# Designing a nanobody against an Lcl C-terminal domain-containing protein

The target is an Lcl C-terminal domain-containing protein from Xanthomonadaceae.

Target sequence: MTTNTSRFTSTQAADGTVETNIDSTTGLQWAAKPLPERVTHQQAIDQCAALDLAGYSDWRLPTRAELLTLVDLTRYDPAIDVEAFPEIKGGWFWSSDLTAWSSASAWCVGFSYGGVSYDRRSSLGFALAVRRAGQ

Starting nanobody, numbered sequentially along the chain: QVQLVESGGGLVQAGGSLRLSCAASGSSSGLNIMGWYRQAPGKQRELVATILDYGFALYADSVKGRFTISRDNAKNTVYLQMNSLKPEDTAVYYCRHKLVRGDIITFYWGQGTQVTVSS

All structures and effects on binding described here are computed, not measured.

## Step 1

What happens when the binder changes leucine 31 to tyrosine (CDR1), leucine 52 to phenylalanine (CDR2) and arginine 96 to tyrosine (CDR3)?

Prediction: Computed binding goes down, so the starting design remains the reference, the best design so far. In it, Leu31 rests against target Asp46, and Leu52 against the target's helical Asp46, Gln47 and Ala50. Arg96 forms a salt bridge with target Asp52 and hydrogen-bonds to target Ser57. The variant cannot be placed reliably, perhaps because of bulky rings or the lost charge.

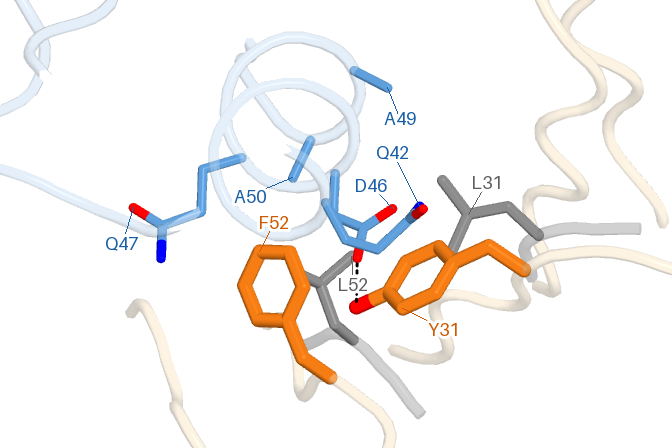
Leucine 52 to phenylalanine and leucine 31 to tyrosine, with old side chains gray, new ones orange, and target residues including Asp46, Gln47 and Ala50 blue. Throughout, dashed lines are the polar contacts of just the one model drawn; the text follows the consensus of the predictions, so the two can differ.

## Step 2

How does the binder respond to leucine 52 to aspartate, arginine 96 to lysine and, also in CDR3, isoleucine 105 to arginine?

Prediction: Against the reference, computed binding goes down. Ile105 originally lies against target Asp58, but the new contacts are uncertain. Arginine might suit that acidic neighbour, whereas aspartate at 52 could repel target Asp46.

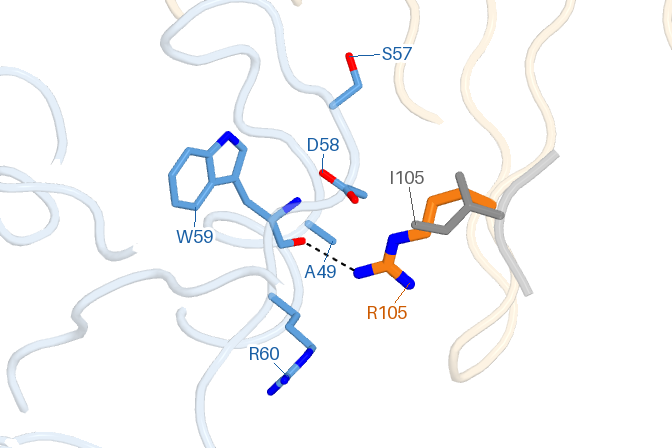
Isoleucine 105 to arginine, with target Ser57, Asp58 and Arg60.

## Step 3

What follows from a single CDR2 change, phenylalanine 56 to tryptophan?

Prediction: Computed binding goes up sharply, and this design becomes the reference. Both rings lie against target Gln47, while the binder's nearby Tyr54 trades its contact with target Asp46 for a hydrogen bond to Gln47. The larger indole may cover the glutamine better and help position Tyr54.

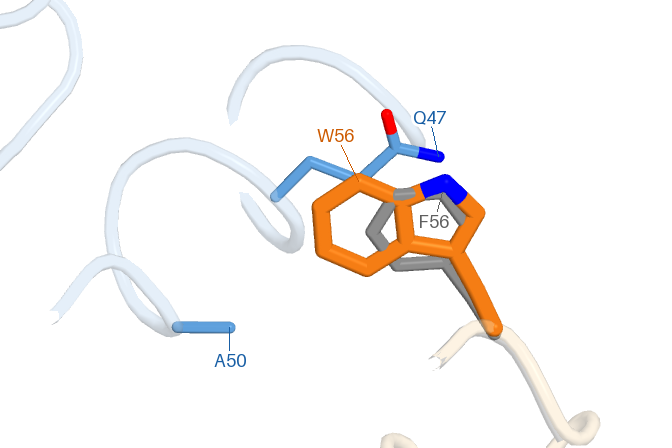
Phenylalanine 56 to tryptophan, with target Gln47 and Ala50.

## Step 4

What is the effect of isoleucine 33 to valine in CDR1, with threonine 50 to glutamine and tyrosine 54 to isoleucine in CDR2?

Prediction: Computed binding goes far down. In the reference, Ile33 covers target Ala49 and Ala50, and Thr50 grazes Ala50. The variant's placement is unreliable. Isoleucine cannot reproduce Tyr54's hydrogen bond to target Gln47, one possible cost among these changes.

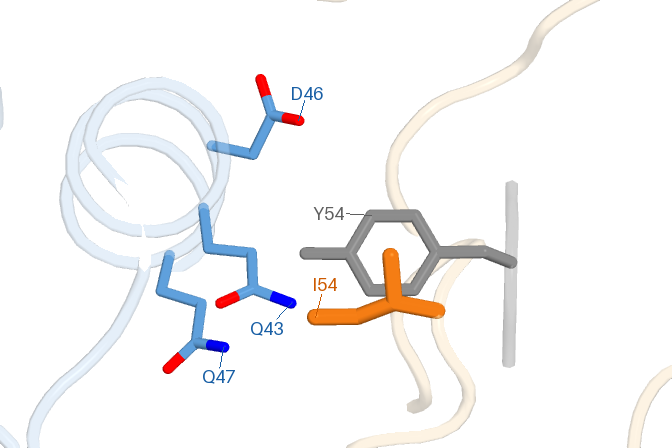
Tyrosine 54 to isoleucine, with target Gln43, Asp46 and Gln47.

## Step 5

How does the binder fare with isoleucine 33 to valine, threonine 50 to serine and tryptophan 56 to tyrosine?

Prediction: The changes send computed binding steeply down, and no dependable complex emerges. All three shrink side chains facing target Gln47, Ala49 or Ala50, which may leave that helix too loosely covered.

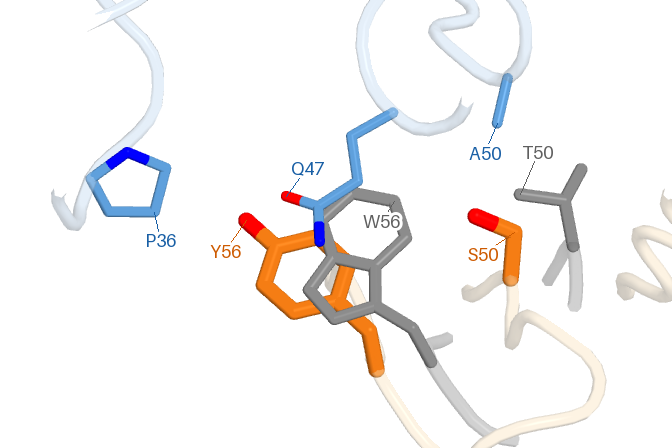
Tryptophan 56 to tyrosine and threonine 50 to serine, with target Pro36, Gln47 and Ala50.

## Step 6

What comes of serine 28 to isoleucine in CDR1, with tryptophan 56 to phenylalanine and leucine 58 to arginine in CDR2?

Prediction: Computed binding goes down by a wide margin. Neither residue at 28 contacts the target consistently. Phe56 still meets target Gln47, but the binder's Leu52 no longer does. Arg58 exchanges leucine's nonpolar contact with target Leu51 for a hydrogen bond to the Gln47 backbone. Reversing step 3 probably contributes, so arginine's own effect is unclear.

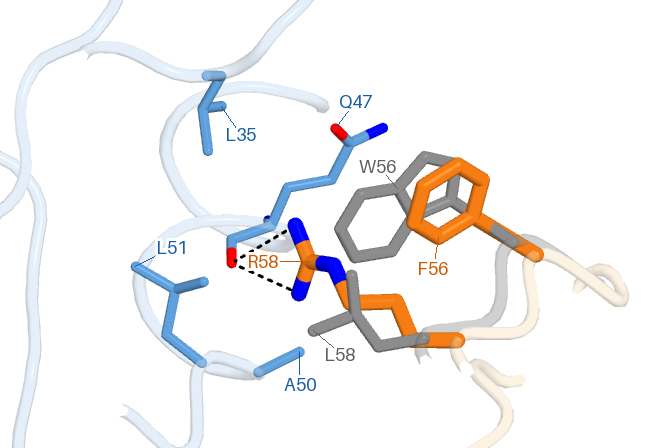
Leucine 58 to arginine and tryptophan 56 to phenylalanine, with target Gln47, Ala50 and Leu51.

## Step 7

What if the binder combines tyrosine 54 to leucine with two CDR3 changes, lysine 98 to tryptophan and phenylalanine 107 to alanine?

Prediction: Computed binding goes down greatly. In the reference, Lys98 hydrogen-bonds to the backbone of target Ala49 and Ser57, and both it and Phe107 lean on Ser57. The variant's position is uncertain. Losing the lysine's amino group, the phenyl ring and Tyr54's bond to target Gln47 could loosen several anchors at once.

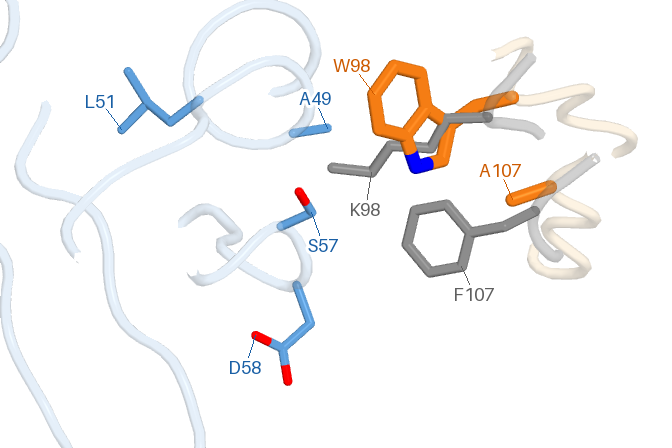
Lysine 98 to tryptophan and phenylalanine 107 to alanine, overlaid on the reference pose, with target Ala49, Ser57 and Asp58.

## Step 8

Which way does the binder move with leucine 31 to arginine, isoleucine 33 to glycine and arginine 96 to glutamine?

Prediction: Its computed binding goes a long way down, leaving no trustworthy arrangement to inspect. Arginine could in principle pair with Leu31's neighbour, target Asp46. However, glycine has no side chain to cover target Ala49 and Ala50, and the shorter glutamine may miss Arg96's hydrogen bond to target Ser57.

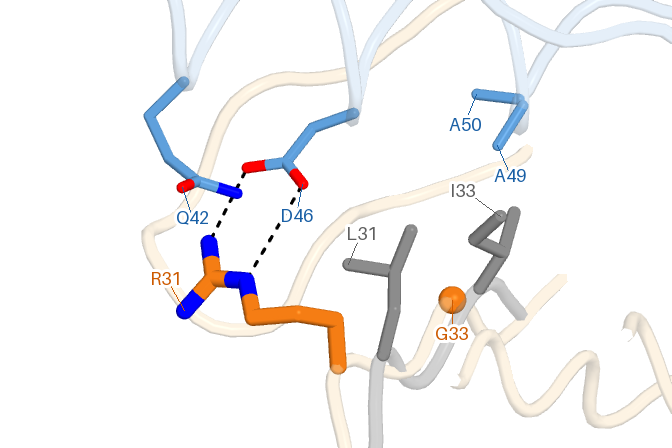
Leucine 31 to arginine and isoleucine 33 to glycine, with target Asp46, Ala49 and Ala50.

## Step 9

What do isoleucine 33 to leucine, tyrosine 54 to histidine and phenylalanine 107 to valine do to the binder?

Prediction: They drive computed binding far down, and the new contacts are unresolved. Leucine branches differently and may fit target Ala49 and Ala50 less well. Histidine may fall short of target Gln47, while valine offers less surface to target Ser57.

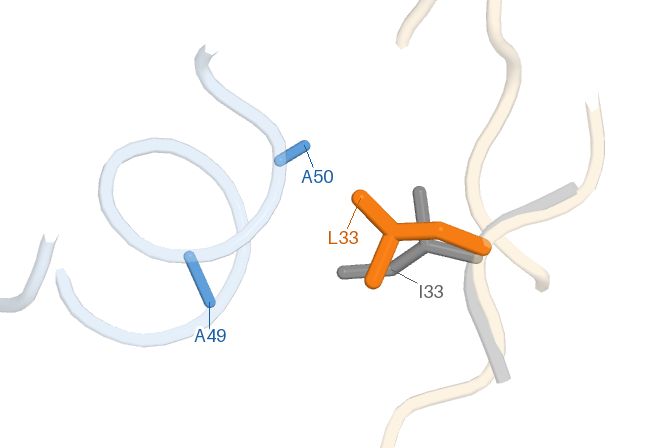
Isoleucine 33 to leucine, overlaid on the reference pose, with target Ala49 and Ala50.

## Step 10

What results when the binder changes leucine 31 to threonine, leucine 52 to tyrosine and tyrosine 54 to serine?

Prediction: Computed binding goes down heavily. Together, the original residues engage target Asp46, Gln47 and Ala50, whereas the variant has no clear placement. Tyrosine at 52 might crowd the helix, while the shorter residues might not reach it.

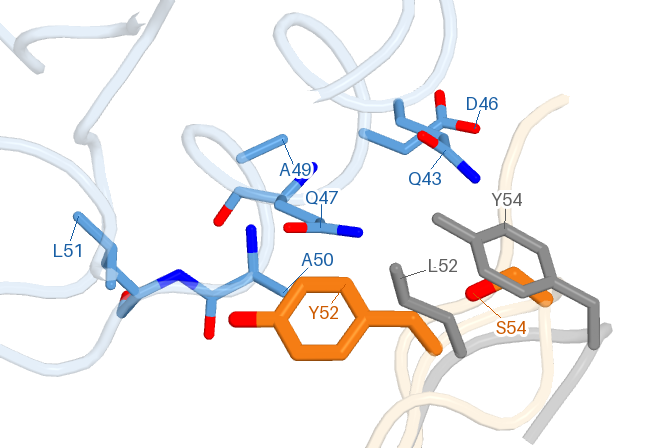
Leucine 52 to tyrosine and tyrosine 54 to serine, with target Asp46, Gln47 and Ala50.

## Step 11

What happens with serine 29 to proline in CDR1, threonine 50 to leucine in CDR2 and leucine 99 to asparagine in CDR3?

Prediction: Computed binding goes up, and all three changes enter the reference. Leu50 sits against target Ala50, which threonine only brushes. Elsewhere, the binder's Ile33, Leu52 and Leu58 lose their close contacts with target Ala49, Gln47 and Leu51, respectively. Better burial of the Ala50 methyl group may explain the gain. Positions 29 and 99 make no lasting target contact before or after, but could influence loop shape.

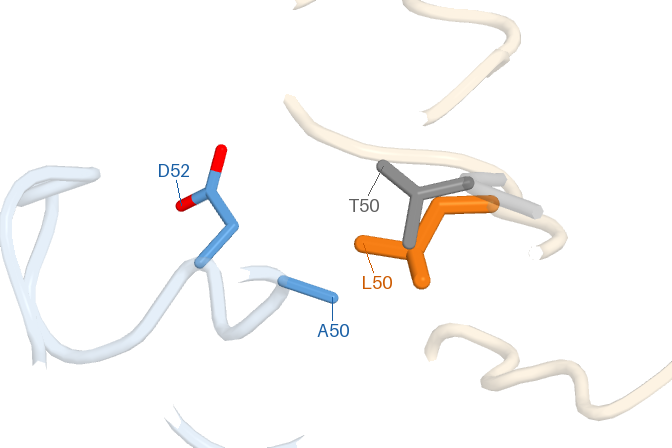
Threonine 50 to leucine, with target Ala50 and Asp52.

## Step 12

How does the binder fare with phenylalanine 107 to leucine alone?

Prediction: With leucine, computed binding goes down. It only skims target Ser57, where phenylalanine fits closely, and a new hydrogen bond from the binder's Lys98 to the backbone of target Leu51 does not compensate. A broad ring seems better suited to this loop, and Phe107 stays.

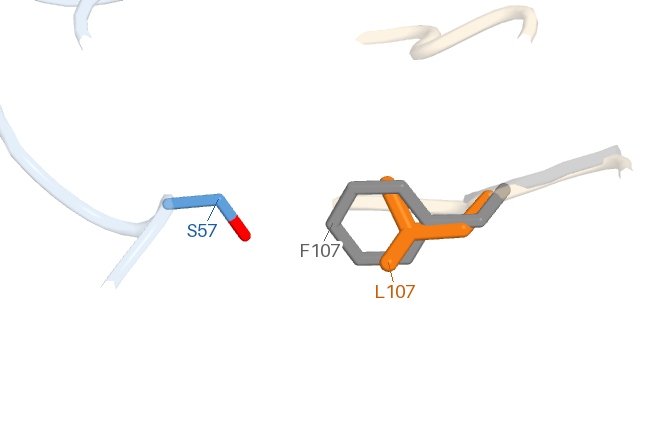
Phenylalanine 107 to leucine, with target Ser57.

## Step 13

What is the effect of changing only the binder's leucine 52 to isoleucine?

Prediction: Computed binding holds about level, and the reference is unchanged. Isoleucine meets target Asp46 and Ala50 more lightly than leucine does, suggesting some tolerance for an aliphatic side chain of the same size.

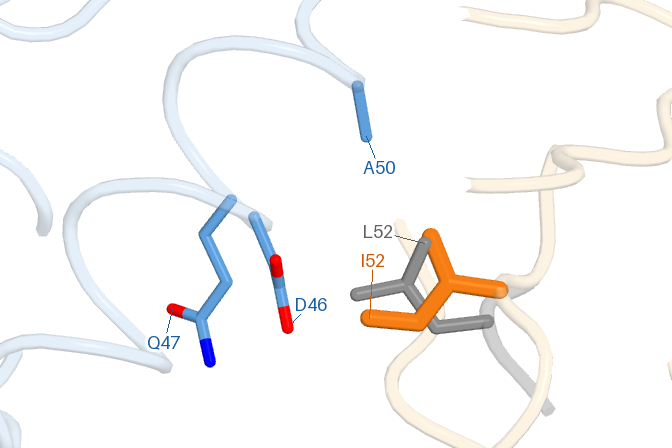
Leucine 52 to isoleucine, with target Asp46, Gln47 and Ala50.

## Step 14

What does tryptophan 56 to phenylalanine do by itself in the current binder?

Prediction: Computed binding goes down sharply, so Trp56 stays. In this reference, it both lies against target Gln47 and hydrogen-bonds to it. Phenylalanine keeps the contact but lacks the indole NH needed for that bond. Together with step 3, this suggests that ring size and hydrogen bonding may both matter.

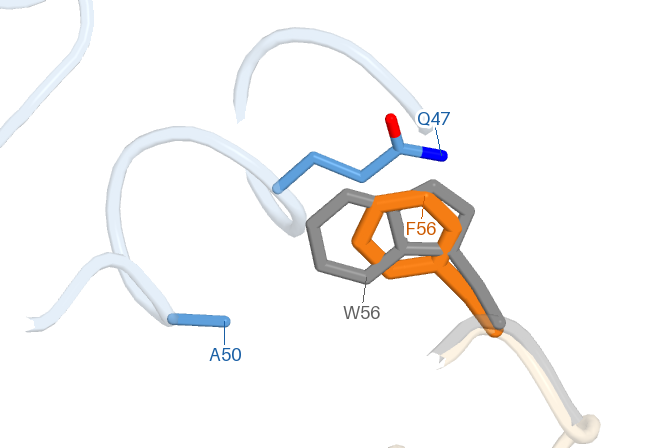
Tryptophan 56 to phenylalanine, with target Gln47 and Ala50.

## Step 15

How does the binder respond to isoleucine 33 to valine, leucine 52 to isoleucine and leucine 58 to methionine?

Prediction: Computed binding goes up, making this the reference. Val33 keeps the contact with target Ala50, and Ile52 only grazes the helix. Met58 settles against target Leu51, which Leu58 scarcely reaches. The binder's Leu31 gains contact with target Ala49, while its Arg96 loses the salt bridge to target Asp52. Methionine's flexible reach is a plausible benefit, but it is never tested alone.

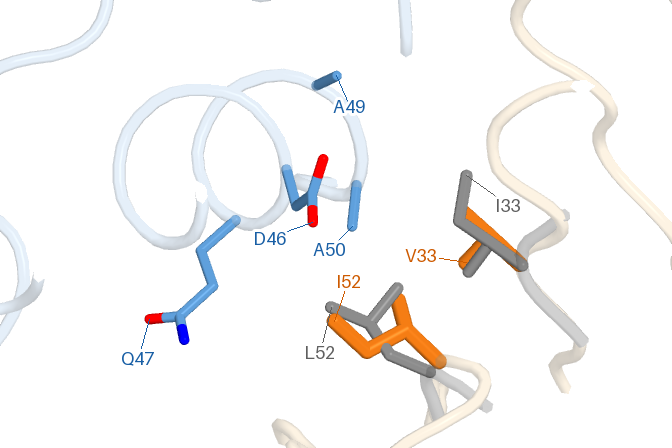
Leucine 52 to isoleucine and isoleucine 33 to valine, with target Asp46, Gln47, Ala49 and Ala50.

## What the target wants from a binder

The best design overall comes from step 15 and carries Pro29, Val33, Leu50, Ile52, Trp56, Met58 and Asn99. Its interface is confidently predicted, and its computed binding is far above that of the starting design.

Final sequence: QVQLVESGGGLVQAGGSLRLSCAASGSSPGLNVMGWYRQAPGKQRELVALIIDYGWAMYADSVKGRFTISRDNAKNTVYLQMNSLKPEDTAVYYCRHKNVRGDIITFYWGQGTQVTVSS

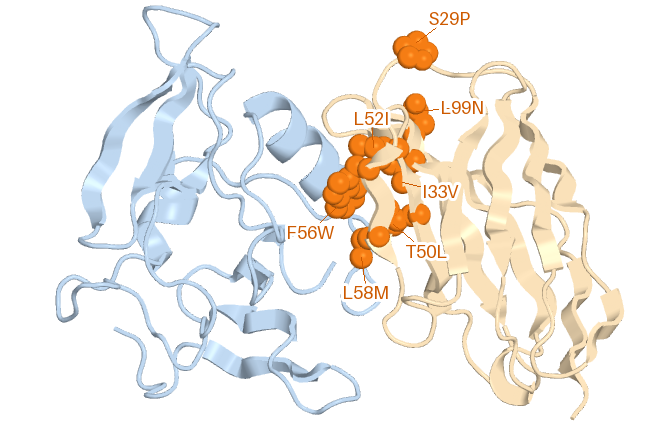
The whole final complex, with the target pale blue, the binder pale orange and side chains that differ from the start as orange spheres.

The predictions most clearly favor tryptophan at binder position 56, which joins Tyr54 in hydrogen bonding to target Gln47. They also favor nonpolar, nonaromatic side chains at 31, 33, 50, 52 and 58, around target Asp46, Ala49, Ala50 and Leu51, although that evidence comes mostly from combined changes.

Along the target's loop, the favored design keeps Phe107 against Ser57, with Arg96 and Lys98 donating hydrogen bonds to that serine. Ile105 meets target Asp58, and framework Tyr37 and Leu47, never varied, engage target Asp52.

Single changes argue against phenylalanine at 56 and leucine at 107. More tentatively, the predictions disfavor combinations that put a ring or a negative charge at 52, remove the side chain at 33, or replace Tyr54, Arg96 or Lys98.